Designing a minibinder against hemerythrin

The target is bacterial hemerythrin: MAYIDWNESYSVGVKTMDDQHKKLIGMINQLHDAMKEGKGSSEIGSVLSGLSDYTKYHFTAEEKLLKENNYPMLLIQENRHKEFITKLDEFQKDVSSKNLAISLKVRDFLRDWLINHISGEDKKYMKYLNDKGIN

The starting binder is: SNDEFQEVLLMLLIMMMMMMIMPEEVFANPGGGPSERDFDSMERRLRRLIREDPGDRDSRELLEIVREFRRYYRRMRRYYNQ

Folding the sequences together gives this model.
Amino acid sequence: MAYIDWNESYSVGVKTMDDQHKKLIGMINQLHDAMKEGKGSSEIGSVLSGLSDYTKYHFTAEEKLLKENNYPMLLIQENRHKEFITKLDEFQKDVSSKNLAISLKVRDFLRDWLINHISGEDKKYMKYLNDKGIN
Amino acid sequence: SNDEFQEVLLMLLIMMMMMMIMPEEVFANPGGGPSERDFDSMERRLRRLIREDPGDRDSRELLEIVREFRRYYRRMRRYYNQ
Repeated sequence: MAYIDWNESYSVGVKTMDDQHKKLIGMINQLHDAMKEGKGSSEIGSVLSGLSDYTKYHFTAEEKLLKENNYPMLLIQENRHKEFITKLDEFQKDVSSKNLAISLKVRDFLRDWLINHISGEDKKYMKYLNDKGIN
Repeated sequence: SNDEFQEVLLMLLIMMMMMMIMPEEVFANPGGGPSERDFDSMERRLRRLIREDPGDRDSRELLEIVREFRRYYRRMRRYYNQ
């Protein structure tokens, strides 16, 4: 059964983005099921690789849409996407190596992400936007 | 138990991925995606594990991570729903 079901409240009003988000939710559910079922590191790594590839596709499509509509903060968004993809690729390779237990790899990924991206990165973007008069 | 710890890890990982990949769905929609109830559930489970083994550093660390994600979630919700 799905961990996350699509809900119409998730819609952003752009069909192509909604369709891609549905597919991403499906891949996230695959990852959840594989980890919960105790699949080996090779199988979980394969699911992560597919998720990483589709996330790259999705970010590229989103960036193209934002560029076509002259979104003023496109470069910031592209940099944020690039950093996330780099970390996700590193995580996927780590999981595939068979060197560490999967739960430890997940915890380390979450801790590293938190230290470097969540607690500090949002304040940088918010200050930048506020300094440009975007609130 | 080890199963509860792993469940919290998976919930948090999935929430983090949704927040980074689909931020509008998570933050701009009052009824969509991760919620305060999910954070409440994760914190309750970790507090139970710490009560059962007060020396469990892994559960204490994860509880701190959950709380930081919760603060981030609340901050981003305010930003998206001004």

All structures and effects here come from computation, not from experiment.

Problem: How does Q6R+L13Q, in the binder's first helix, affect the starting design?

Solution: It is predicted to impair binding, and no reliable complex emerges. Gln6 loses its hydrogen bond to the target's Met35 backbone, and Leu13 its packing against target Val106, Phe109 and Leu110, a greasy patch that probably suits glutamine poorly.

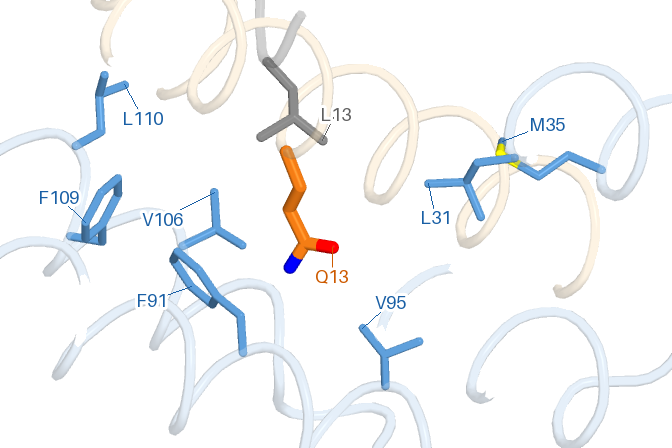
L13Q near target Val106, Phe109 and Leu110, with the old side chain gray, the new one orange and target residues blue. Dashes in these pictures mark polar contacts in a single prediction; only those that persist from model to model count as bonds in the text.

Problem: What about E7P+L12F in the same helix?

Solution: Predicted binding is impaired, with no dependable pose. Originally, Glu7 forms a salt bridge with target Lys36 and Leu12 rests on target Leu110. Proline removes the charge and may distort the helix, while phenylalanine may crowd its site.

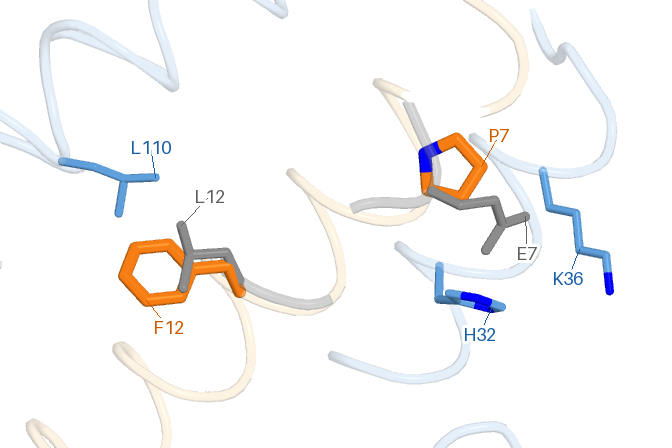
E7P+L12F beside target His32, Lys36 and Leu110.

Problem: What happens with L9Q+R75A?

Solution: The pair is predicted to impair binding and leaves the binder's placement uncertain. It gives up Leu9's packing on target Ser103, Val106 and Arg107, and the salt bridge from Arg75, in the fourth helix, to target Asp122. Either loss could be responsible.

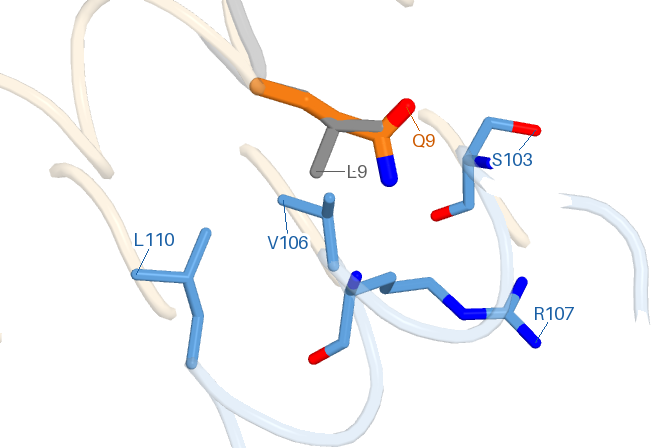
L9Q near target Ser103, Val106 and Arg107.

Problem: What does E61M+Q82K do?

Solution: Predicted binding barely changes, so the starting sequence remains the working design. In the fourth helix, Glu61's salt bridge to target Arg111 gives way to methionine packing on target Arg107, apparently an even trade. Binder position 82 makes no lasting contact either way.

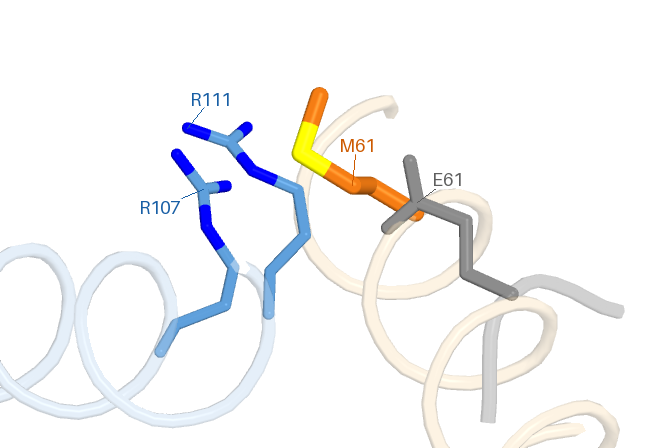
E61M with target Arg107 and Arg111.

Problem: How do the loop mutations M22Q+N29S fare?

Solution: They leave predicted binding about the same and are not kept. The pose shifts, and Gln22 replaces methionine's packing on target His21 and Ile25 with hydrogen bonds to target His21 and the Tyr10 backbone. These may offset the loss of Asn29's hydrogen bonds to target Ser9.

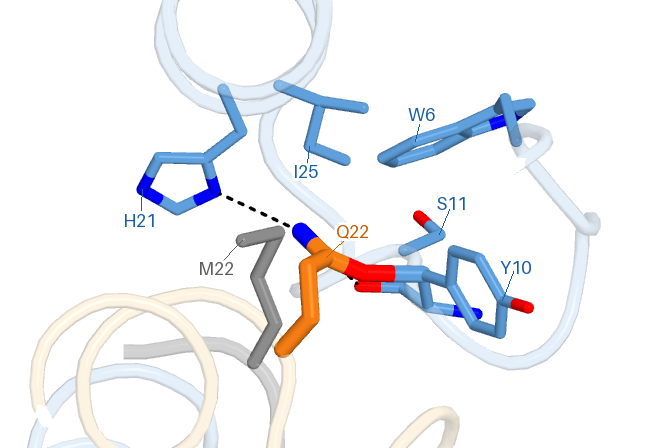
M22Q among target Trp6, Tyr10, His21 and Ile25.

Problem: What follows from L9K+N29T?

Solution: Binding is predicted to be impaired, and the complex cannot be modelled reliably. Lysine puts a charge where Leu9 meets target Val106 and the positive Arg107, while the binder's Asn29 loses its bonds to target Ser9. Together with the earlier glutamine, this suggests position 9 prefers a nonpolar residue.

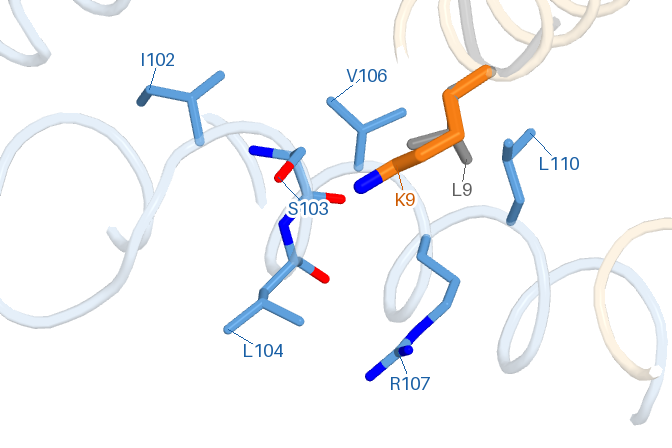
L9K near target Val106, Arg107 and Leu110.

Problem: What is the effect of F5N+M17K in the first helix?

Solution: Predicted binding is impaired, again without a trustworthy pose. Phe5 only grazes target Arg107, but Met17 nestles against target Leu31 and Leu51. Burying a lysine there seems the likelier cost.

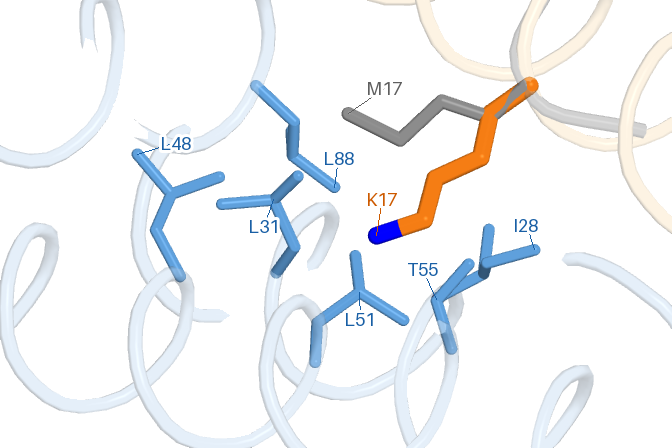
M17K among target Ile28, Leu31 and Leu51.

Problem: How does L12S+I21F compare?

Solution: This trial is predicted to impair binding and yields no clear placement. Serine offers little to replace Leu12's contact with target Leu110. Phenylalanine may fit badly where Ile21, ending the first helix, lies against target Leu24, Thr55 and Phe84.

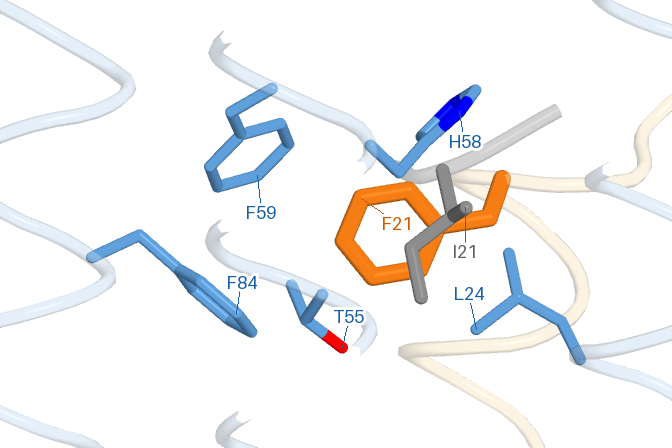
I21F beside target Leu24, Thr55 and Phe84.

Problem: What comes of I14Q+E25A?

Solution: It is predicted to improve binding greatly and becomes the working design. Gln14 retains isoleucine's packing on target Ile4, Ile28 and His32, loses Tyr3, and adds a hydrogen bond to target Asn29. In the second helix, Ala25 keeps target Tyr10 but drops glutamate's hydrogen bond to target His21. The new bond or the removed charge may help; the trial cannot separate them.

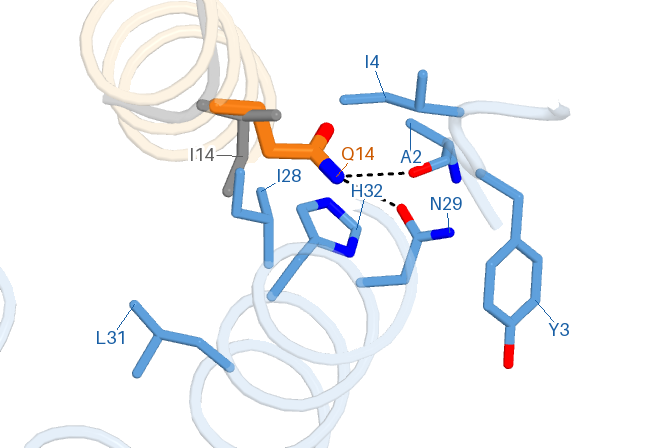
I14Q with target Ile4, Ile28, Asn29 and His32.

Problem: Where does M22F+F69M lead?

Solution: Predicted binding is severely impaired. Phe22 adds target Ile28 to the His21 and Ile25 that methionine touches. In the fourth helix, however, Met69 fails to keep phenylalanine's contacts with target Trp113 and Leu114, suggesting that the ring matters there.

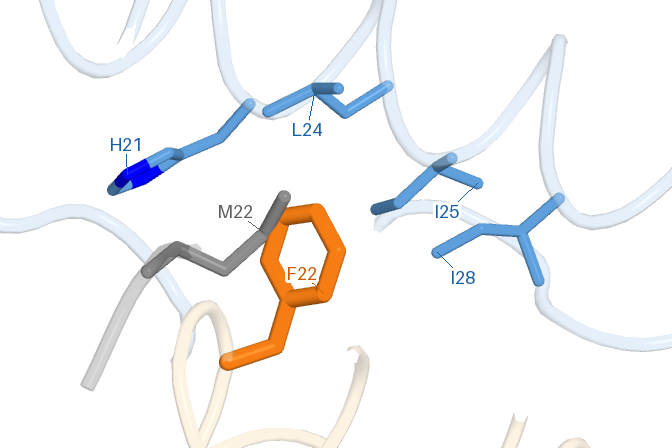
M22F near target His21, Ile25 and Ile28.

Problem: What does M17A+P23W change?

Solution: It is predicted to impair binding sharply, with no convincing pose. Alanine is probably too short to fill Met17's place among target Ile28, Leu51 and Leu88. Tryptophan also adds bulk where Pro23, in the second helix, just brushes target Arg80.

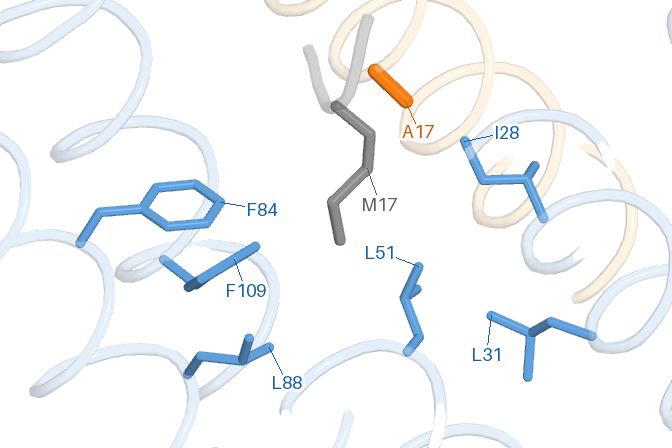
M17A among target Ile28, Leu51 and Leu88.

Problem: And I21V+G31S?

Solution: These mutations are predicted to impair binding. Val21 keeps target Leu24 but loses isoleucine's contacts with target Thr55 and Phe84, plausibly because it is shorter. Binder loop position 31 only skims the target with either residue.

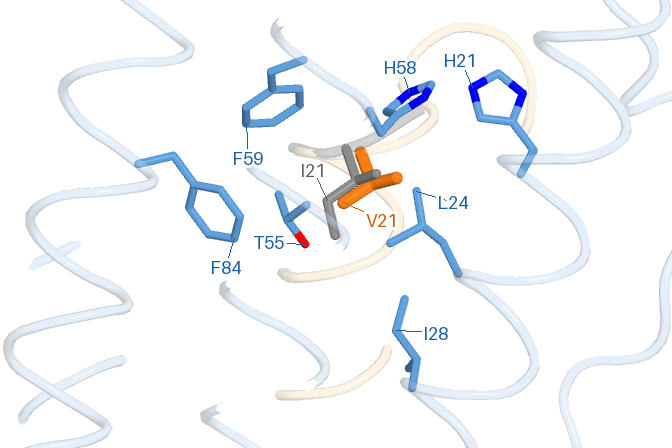
I21V with target Leu24, Thr55 and Phe84.

Problem: How does the working design respond to Q6Y+Q14I?

Solution: Predicted binding improves, and both mutations are carried forward. The pose shifts: Tyr6 trades glutamine's bond to the target's Met35 backbone for one to the Phe91 backbone, and lies against target Phe91, Asp94, Val95 and Lys98. The binder's Asn2 and Asp3 now engage that lysine too. The restored Ile14 gives up the bond to target Asn29 and packs on target Ile28 and Leu31. The ring may anchor this new pose, though neither mutation is tested alone.

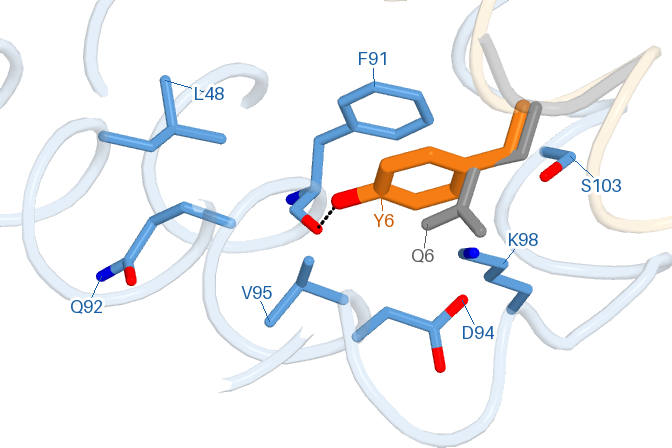
Q6Y against target Phe91, Asp94, Val95 and Lys98.

Problem: What results from Y6D+L10F?

Solution: Binding is predicted to be greatly impaired. The pose moves, and Asp6, lacking tyrosine's broad nonpolar face, merely grazes target Ser103. Phe10 keeps only Met35 of leucine's target partners Leu31, Met35, Leu48 and Phe91. The binder's Asn2 and Asp3 also release target Lys98.

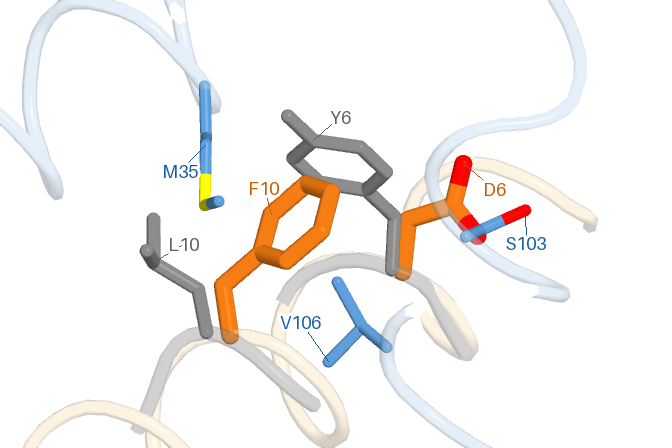
Y6D+L10F near target Met35, Ser103 and Val106.

Problem: What does E7M+I65L bring?

Solution: It is predicted to improve binding and becomes the working design. Met7 settles on target Met35, which glutamate hardly reaches, so a nonpolar side chain may suit this spot. In the fourth helix, Leu65 keeps isoleucine's contact with target Arg111 but loses Arg107, which offers no obvious reason for a gain.

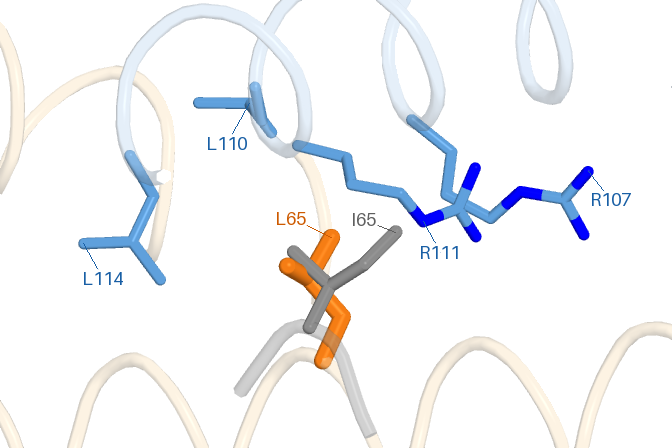
I65L beside target Arg107 and Arg111.

Problem: How does M20Q+I21F turn out?

Solution: Predicted binding is heavily impaired. Gln20 stays on target Phe84 but swaps methionine's packing on target Trp113 for a hydrogen bond. Phe21 keeps target Leu24 and Phe59, exchanging His21 for Thr55 and His58. Burying a polar group or a bulky ring may unsettle the helix, whose far end loses contacts with target Lys98 and Leu100.

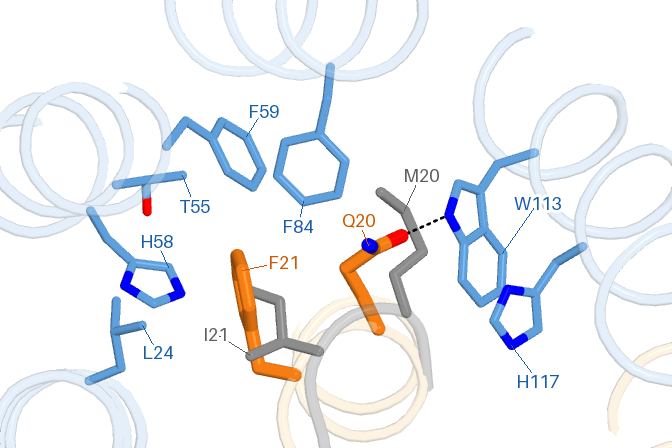
M20Q+I21F among target Leu24, Phe59, Phe84 and Trp113.

Problem: What about M20L+L65Y?

Solution: The pair is predicted to impair binding markedly. Leu20 keeps target Phe84 but leaves Trp113 for Phe59 and Arg80, while Tyr65 touches target Arg111 as leucine does. Both replacements of Met20 lose packing on that tryptophan, hinting that methionine's flexible reach matters.

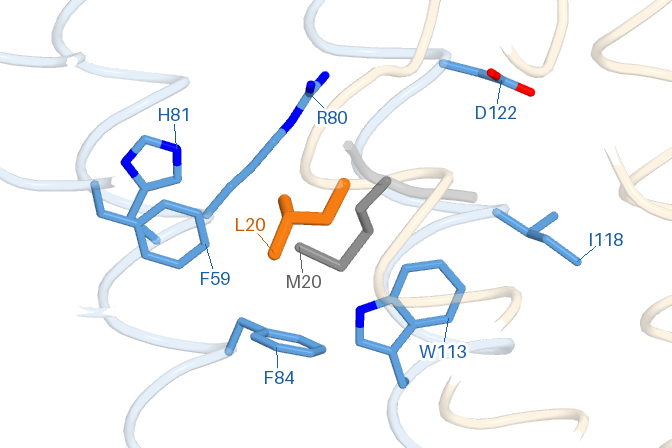
M20L with target Phe59, Arg80, Phe84 and Trp113.

Problem: What happens with M17V+A25R?

Solution: It is predicted to impair binding substantially. Val17 holds target Phe84 but loses methionine's contacts with target Ile28 and Leu51, probably leaving a gap. Arg25 adds packing on target Ile4 and a hydrogen bond to target Tyr10, yet the pair still falls short.

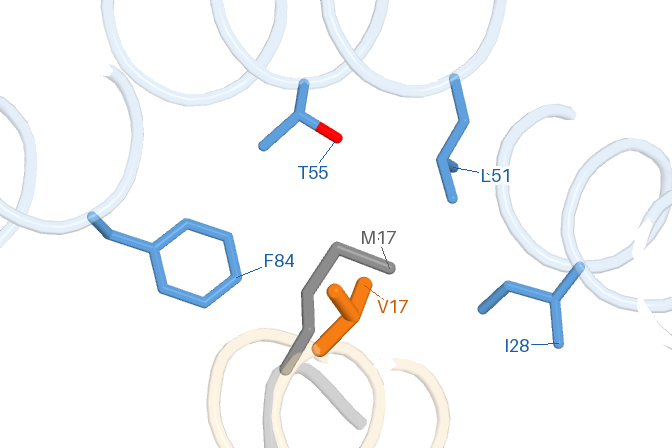
M17V among target Ile28, Leu51 and Phe84.

The best design carries Q6Y+E7M+E25A+I65L, with position 14 back to isoleucine, and is predicted to bind far better than the start.

Its sequence is: SNDEFYMVLLMLLIMMMMMMIMPEAVFANPGGGPSERDFDSMERRLRRLIREDPGDRDSRELLELVREFRRYYRRMRRYYNQ

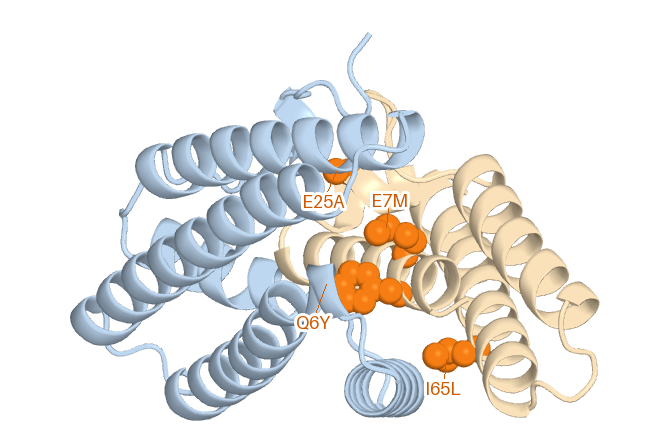
The final complex, with the target pale blue, the binder pale orange and side chains that differ from the start as orange spheres.

The predictions favor a largely nonpolar first helix laid against hemerythrin's hydrophobic helical surfaces, although paired mutations make each preference an inference. On the binder, they favor tyrosine at 6 for target Phe91 through Lys98, methionine at 7 for target Met35, and leucines at 9, 10, 12 and 13. Deeper along the helix, they favor a long Met17 for target Ile28 and Leu51, Met20 for target Phe84 and Trp113, and a medium-sized Ile21 for target Leu24.

Beyond that helix, the favored binder has a small Ala25 on target Tyr10, Leu65 on target Arg111, and an aromatic Phe69 on target Trp113 and Leu114. Its acidic residues sit at the edges, with Asp3 meeting target Lys98, and Asp58 and Glu61 meeting target Arg107. The predictions disfavor charged or polar residues at binder positions 9, 12, 13, 17 and 20, shorter side chains at 17 and 21, and phenylalanine at 10, 12 or 21.